# Designing a minibinder against KdsC

The target was 3-deoxy-D-manno-octulosonate 8-phosphate phosphatase KdsC, from unclassified Elusimicrobiota.

Target sequence: MKYPAGIAKKAGKIKLIAMDVDGVMTGGEIIVFDSGEELKIWNVKDRLGFHLVRLSGAPIKFAWITGRVSKQVSDRAREIGIEKLYQGCSNKREALKETMEEFGVKSEETVFIGDDLIDIPALREAGFAISPSDAPAEVRKEADYITKSIGGRGVIREVIEIVLKSQGLWAKAVSKYQ

Starting binder sequence: HDDDRYRRLILQVDVGGDVYEADFRYPRDDDDDDDDDDVRARLRMLLVLARRFGLPDIERIARARLAALAQ

The two are predicted to dock like this:
């Protein structure tokens, strides 16, 4: 199925995919036990999504921008090879602007994926704003595209498929598995 | 370093073809270091969470893996 022409046009320009962590790559749960033990539940579809971008040869960089600090997030970002990680971030719009300047990309070349009210300024800054389907109505209102997936259920994978298909790079990305 | 005081354990959970990674980070106990006990404890934590949040597929898989470890 082809995407609506407006979505395909925006996705065809993308060079930066920036995203929140909790509520996007996870279901939004913050799990810390009395023992000090921490748990995050990642979806493997998203991990493969990042790798598919590399296999495609697309010149797309990734940024993770979160208001929380978590060692699992820094470890995961390093394992996946995420170009930019902001933790403890209170102003996601400014973090996104800094990232765009650092990578030399424009707003219209930038995705931001956000799931909650704190993400709205960054969503408004990005040229292609995306929200998971289980985000609050106020957040979904700011999105150019609302994913079929809910947070933690393959949101990143869905976005990457849209972008790679819109750039004509999907067949190359999956060719290793065929 | 601070990283030396913690362990990381990742348990893969397959729910109807969707694969999740439960990524645990917990304080290191130098005197009580049994990998099978760590896995059992974390499966029990997943079971409790799955019941609390209404995730019956995760509950079923955690229960089955616990049963397999007990023989």
């Amino acid at each position: 199925m082809k995407y609506p022409a407006g979505i395909a046009k925006k996705a065809g320009k993308i060079k930066l995919i920036a995203m929140d962590v909790d509520g996007v790559m996870t279901g939004g749960e913050i799990i810390v036990f009395d023992s000090g033990e921490e748990l995050k539940i990642w979806n493997v579809k998203d991990r493969l999504g990042f790798h598919l971008v590399r296999l495609s040869g697309a010149p797309i960089k990734f940024a993770w921008i979160t208001g929380r600090v978590s060692k699992q997030v820094s470890d995961r970002a390093r394992e996946i090879g995420i170009e930019k990680l902001y933790q403890g971030c209170s102003n996601k719009r400014e973090a996104l602007k800094e990232t765009m300047e650092e990578f030399g990309v424009k707003s219209e070349e930038t995705v931001f994926i956000g799931d909650d009210l704190i993400d709205i300024p960054a969503l408004r800054e990005a040229g292609f704003a995306i929200s998971p389907s289980d985000a609050p109505a106020e957040v979904r209102k700011e999105a150019d595209y609302i994913t079929k997936s809910i947070g933690g259920r393959g949101v990143i994978r869905e976005v990457i498929e849209i972008v790679l298909k819109s750039q004509g790079l999907w067949a190359k990305a999956v060719s290793k598995y065929q | 370093h601070d990283d030396d005081r913690y362990r990381r354990l990742i348990l893969q959970v397959d729910v109807g073809g969707d694969v999740y990674e439960a990524d645990f980070r917990y304080p290191r106990d130098d005197d009580d270091d049994d990998d099978d006990d760590d896995v059992r404890a974390r499966l029990r934590m997943l079971l409790v969470l799955a019941r609390r949040f209404g995730l019956p597929d995760i509950e079923r898989i955690a229960r089955a893996r616990l049963a397999a470890l007990a023989q």

All structures and binding effects described here were computed rather than measured.

## The binder's second strand and its neighbours

The first candidate carried D23N. The binder's Asp23 paired backbones with the target's Lys40 and both hydrogen-bonded to and packed against its Trp42 and Gln72. The predicted association deteriorated, and the starting sequence remained the working design. No reliable binding pose emerged. Asparagine is nearly the same size as aspartate, so the carboxylate itself probably mattered.

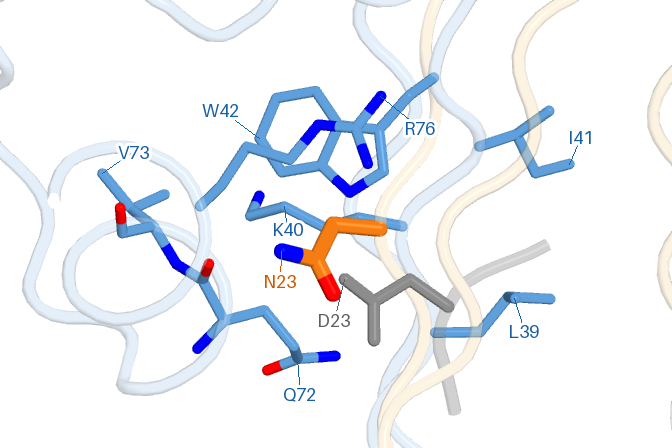
D23N, laid onto the earlier design's pose near the target's Lys40, Trp42 and Gln72, with the old side chain gray, the new one orange and target residues blue. These views use one predicted model apiece and draw its polar contacts as dashes; the text follows the consensus of the predictions, so the two can differ.

Next came F24E and Y26A. Both original rings lay against the target's Glu37, and Phe24 also against its Leu39. The candidate was expected to fall behind the working design. Its placement was uncertain; losing aromatic surface or bringing an acid near Glu37 could each have contributed.

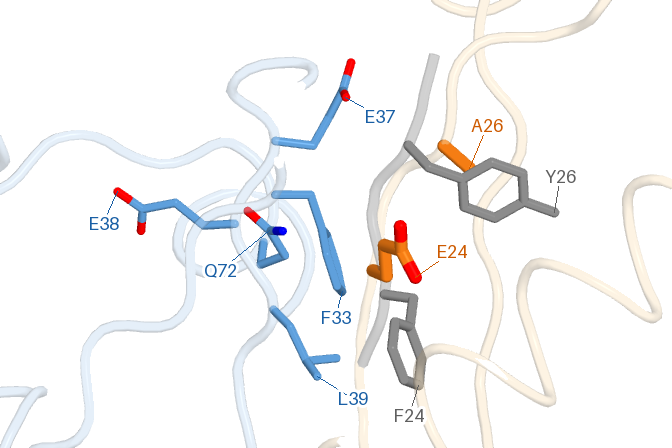
F24E and Y26A beside the target's Glu37 and Leu39.

E21V and R25Y changed residues that paired backbones with the target's Trp42 and Glu38, respectively. Glu21 also rested on the target's Trp42 and Val44 and formed a salt bridge with its Arg76, while Arg25 leaned on its Lys71 and Gln72. The pair weakened predicted binding. No dependable pose resulted, perhaps partly because valine cannot form that salt bridge.

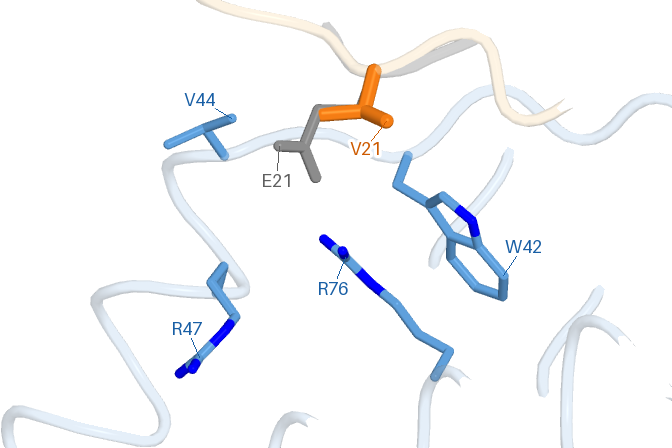
E21V near the target's Trp42, Val44 and Arg76.

A22K and L55I replaced Ala22, which grazed the target's Leu39 and Lys40, and Leu55, a loop residue brushing its Arg153. The binder was predicted to bind far worse. The complex was poorly defined. A long lysine may not have fitted the alanine's space, though neither substitution was tried alone.

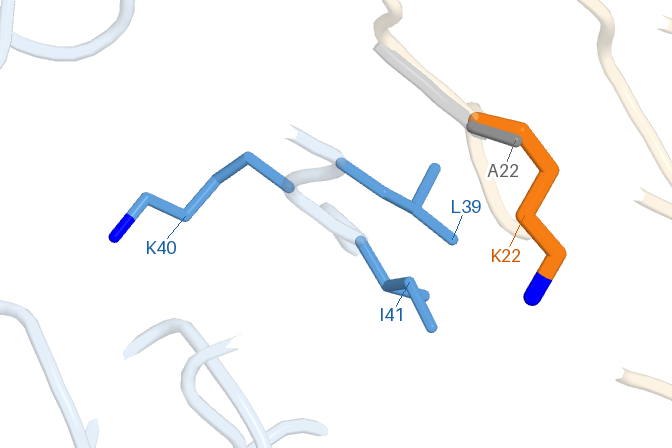
A22K near the target's Leu39, Lys40 and Ile41.

Y20W came with R42Q. Tyr20 packed against the target's Ile41, Asn43 and Arg153 and hydrogen-bonded to that arginine; the binder's helical Arg42 formed a salt bridge with the target's Glu37. The modelled association seemed to hold, and the pair was not adopted. Trp20 kept the packing, reached the target's Trp42 and hydrogen-bonded to its Gly152 backbone instead. Gln42 made no lasting contact, but the binder's Arg44 took over the salt bridge, which may have compensated.

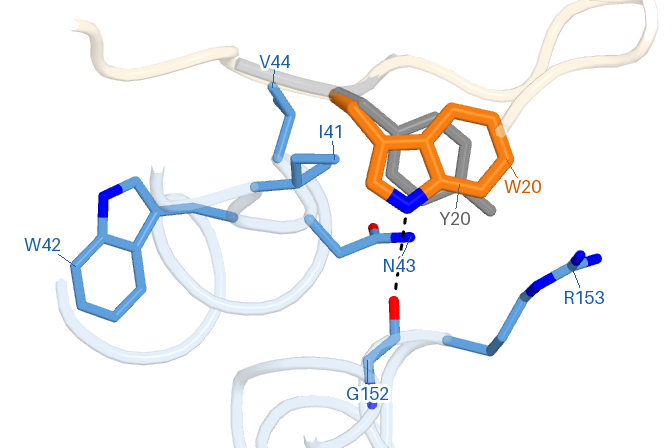
Y20W among the target's Ile41, Asn43, Gly152 and Arg153.

## The first helix and the edges of the interface

L46F enlarged a helix residue that only skimmed the target's Leu39. This candidate was computed to be about level with the working design and was set aside. Phe46 found no steady partner. Elsewhere, the helix lost some contacts while the binder's Arg8 gained a salt bridge with the target's Asp75, so the shifts may have cancelled.

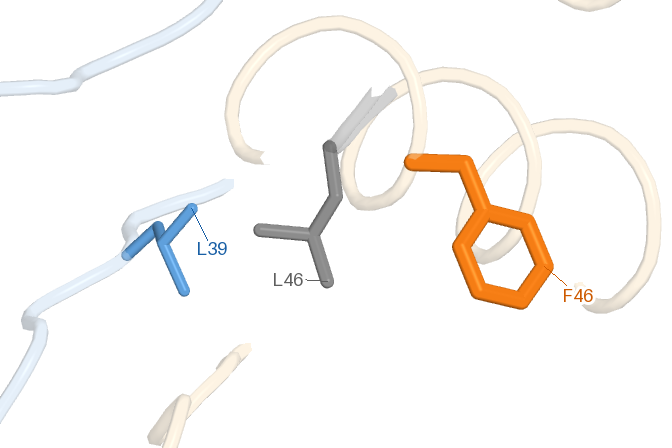
L46F beside the target's Leu39.

R8F and R42K replaced arginines that formed salt bridges with the target's Glu79 and Glu37, respectively; Arg8 also sat near the like-charged target Arg76. The substitutions weakened modelled binding. No convincing pose was found. Lysine preserves charge, making the loss of Arg8's charge a plausible but unproven cause.

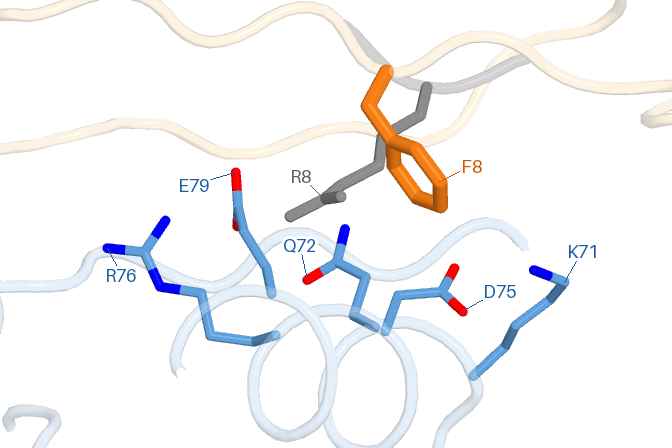
R8F near the target's Asp75, Arg76 and Glu79.

P27Q altered the end of the second strand, where Pro27 lightly touched the target's Ser35. The binder was expected to bind about equally well, and proline stayed. Gln27 had no persistent contact, suggesting that this position contributed little.

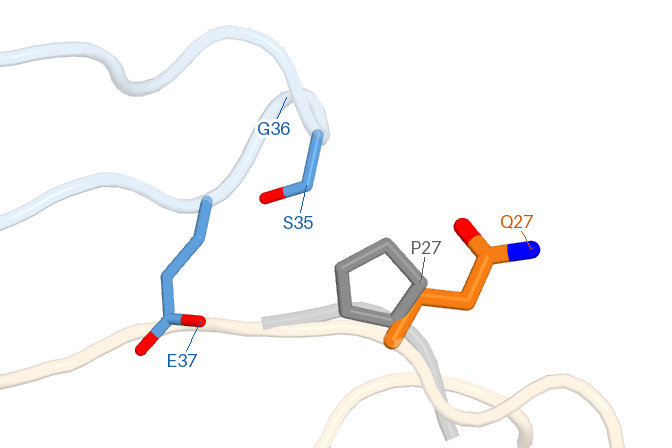
P27Q near the target's Ser35, Gly36 and Glu37.

L49S shortened a helix side chain that packed against the target's Ile31. The predicted association improved greatly, and this candidate became the working design. Ser49 still touched Ile31, while the binder's Leu46 now met the target's Ile41 and its Phe53 met the target's Glu29 and Ile31. Phe24 lost its contact with the target's Glu37. The smaller residue probably let the helix settle closer, trading one bulky contact for broader packing.

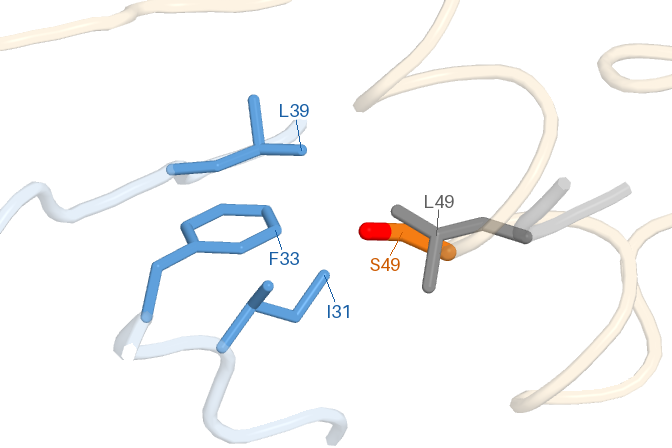
L49S beside the target's Ile31, Phe33 and Leu39.

L55D was then tried on the new working design, where Leu55 sat at the fringe of the target's Glu29, Ile41 and Arg153. It came out behind in the prediction. Asp55 formed a salt bridge with Arg153, but the binder's Asp57 lost its own, and Leu46 and Ser49 lost their packing. The acid apparently just displaced an existing partner while unsettling the helix.

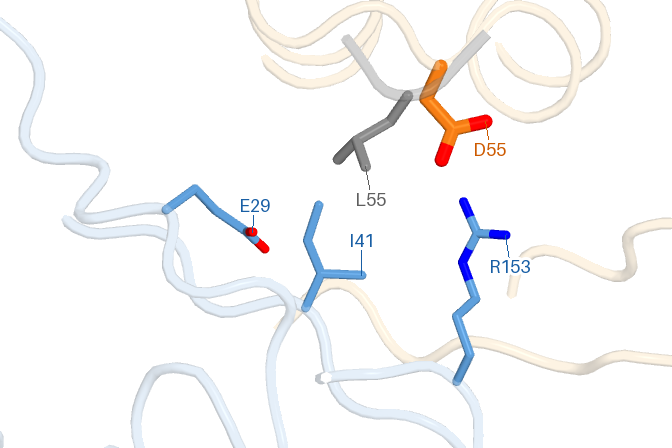
L55D near the target's Glu29, Ile41 and Arg153.

## Where strand and helix meet the target

E21Y and D23L removed the acids facing the target's Arg76 and Trp42, respectively. Together they greatly weakened predicted binding. The binder could not be placed reliably. Neither replacement carries a charge, which probably suited this arginine-flanked patch poorly.

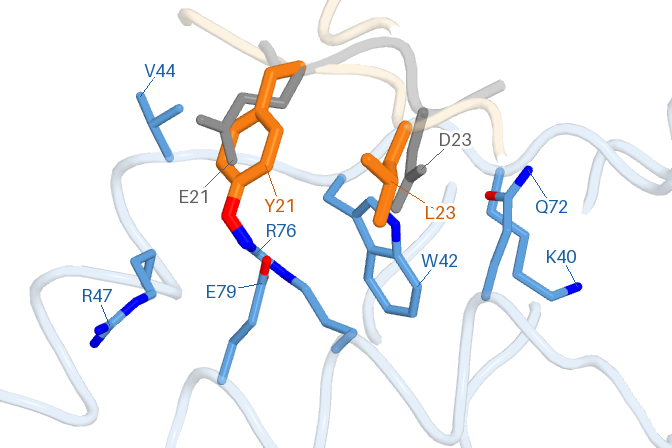
E21Y and D23L near the target's Trp42, Gln72 and Arg76.

R25L was combined with L55D. Arg25 lay along the target's Lys71 and Gln72, with its backbone paired to the target's Glu38, and Leu55 was near the target's Arg153. The binder was predicted to bind worse. Leu25 preserved the arginine's contacts, but Leu46 and Ser49 again lost their packing. Since L55D had done that alone, it could account for the decline.

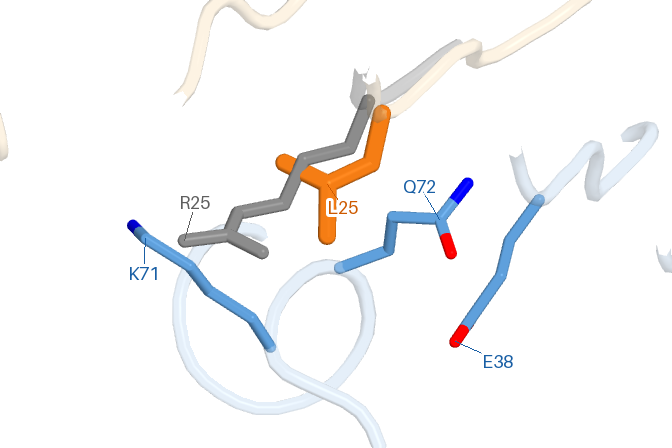
R25L beside the target's Glu38, Lys71 and Gln72.

R42Y and S49H replaced the helix residues contacting the target's Glu37 and Ile31, respectively. The computed association deteriorated sharply. No trustworthy pose remained. Renewed bulk at position 49 may have pushed the helix away, although the salt bridge from Arg42 was also removed.

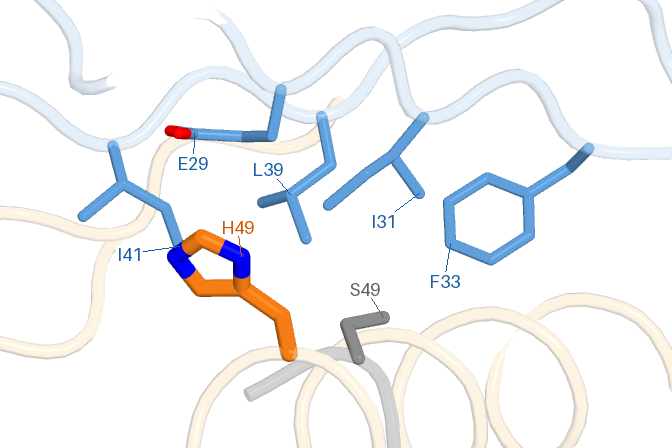
S49H near the target's Ile31, Phe33 and Leu39.

Y20Q and L55Y changed Tyr20, which lay across the target's Ile41, Asn43 and Arg153, and Leu55, which grazed the same area. The candidate was expected to fall far behind the working design. Its pose was unresolved. Glutamine lacks the flat ring shared by tyrosine and tryptophan, but crowding from Tyr55 was another possible cause.

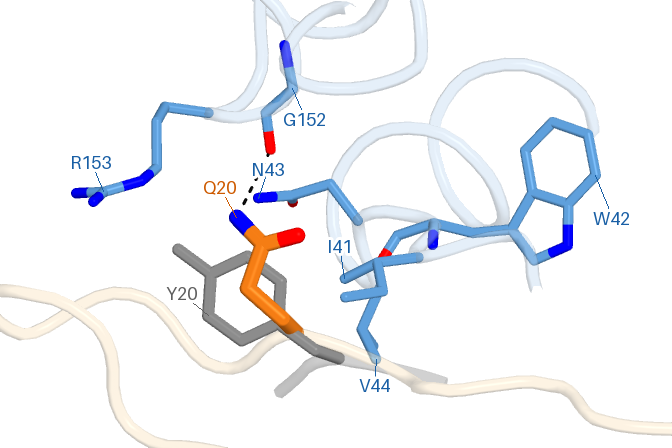
Y20Q among the target's Ile41, Asn43 and Arg153.

D23H and S49F put rings in place of Asp23, hydrogen-bonded to the target's Trp42, and Ser49, against its Ile31. The pair severely weakened modelled binding. No clear pose emerged. Both positions had already seemed selective, and either ring might have been responsible.

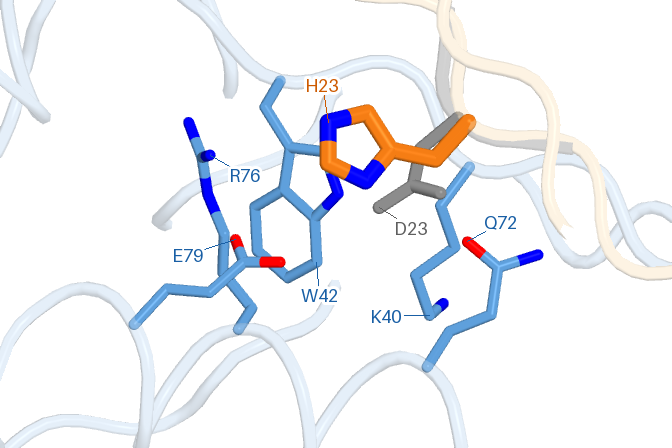
D23H near the target's Lys40, Trp42 and Gln72.

E21L and D23E again changed the acids that contacted the target's Arg76 and Trp42. The binder was expected to bind worse. Backbone pairing survived, and Glu23 still hydrogen-bonded to Trp42, but it no longer packed on that ring, and Leu21 gave up the salt bridge. Strand pairing alone thus seemed insufficient to maintain predicted affinity.

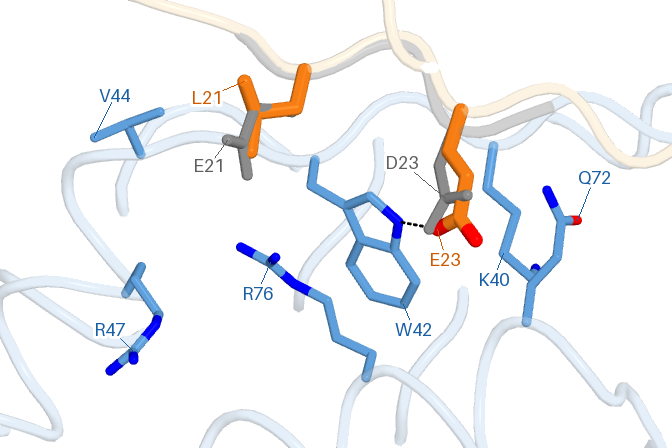
E21L and D23E near the target's Trp42, Val44, Gln72 and Arg76.

F24L exchanged the ring resting on the target's Leu39 for a smaller hydrophobic group. The predicted association deteriorated greatly. Leu24 kept that contact and added the target's Phe33, but the binder's Leu46 moved from the target's Ile41 to Leu39, Ser49 moved from Ile31 to Phe33, and Phe53 lost Glu29. The ring probably helped hold the helix in position.

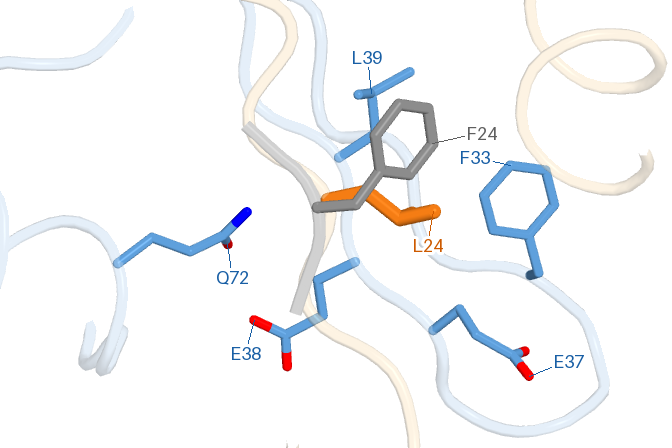
F24L beside the target's Phe33 and Leu39.

M45A was paired with R52H. Met45 packed against the target's Phe33 and Glu37, whereas Arg52 had no regular partner. The candidate came out ahead in the prediction and became the working design. Ala45 retained Phe33, His52 remained unengaged, and the binder's Pro27 and Arg42 now packed on Glu37, although its Asp3 lost a salt bridge with the target's Lys71. Trimming the methionine may have made room, but the two substitutions were never separated.

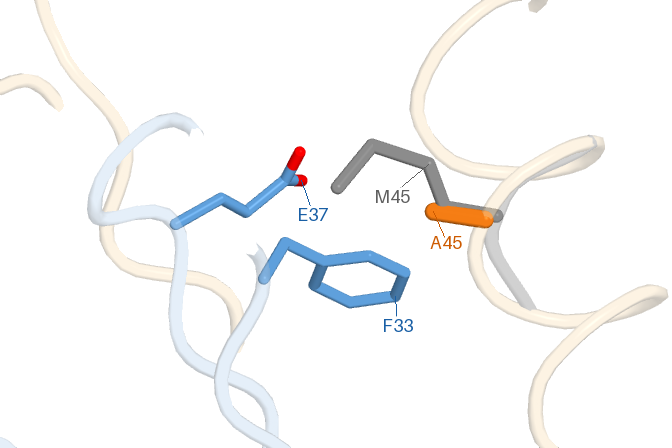
M45A beside the target's Phe33 and Glu37.

## The whole interface

The best design carried M45A, L49S and R52H and was predicted to bind far better than the start, in a confidently modelled pose.

Final binder sequence: HDDDRYRRLILQVDVGGDVYEADFRYPRDDDDDDDDDDVRARLRALLVSARHFGLPDIERIARARLAALAQ

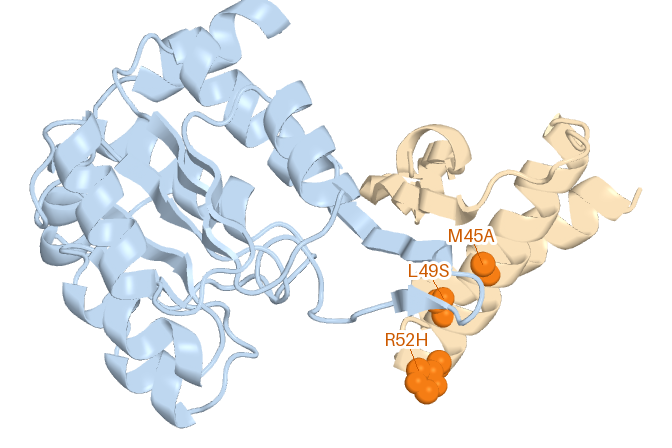
The final complex, with the target pale blue, the binder pale orange and side chains that differ from the start as orange spheres.

The predictions favored a binder strand whose residues 19, 21, 23 and 25 paired with the target's backbone from Val44 to Glu38. Along it, they favored aspartate at 23 against the target's Trp42 and Gln72, and phenylalanine at 24 on its Leu39. An aromatic ring at 20 and glutamate at 21, facing the target's Arg153 and Arg76, also appeared useful, though both were only changed alongside other positions. Around the edge, the binder's Arg8 met the target's Asp75 and Glu79, Asp18 met Lys45, and Asp57 met Arg153.

On the helix, the predictions favored a small residue at 49, and possibly at 45, facing the target's Ile31 and Phe33, with the binder's Leu46 and Phe53 supplying the surrounding packing. They argued against bulk at 49, an acid at 55, and even conservative replacements of Asp23 or Phe24.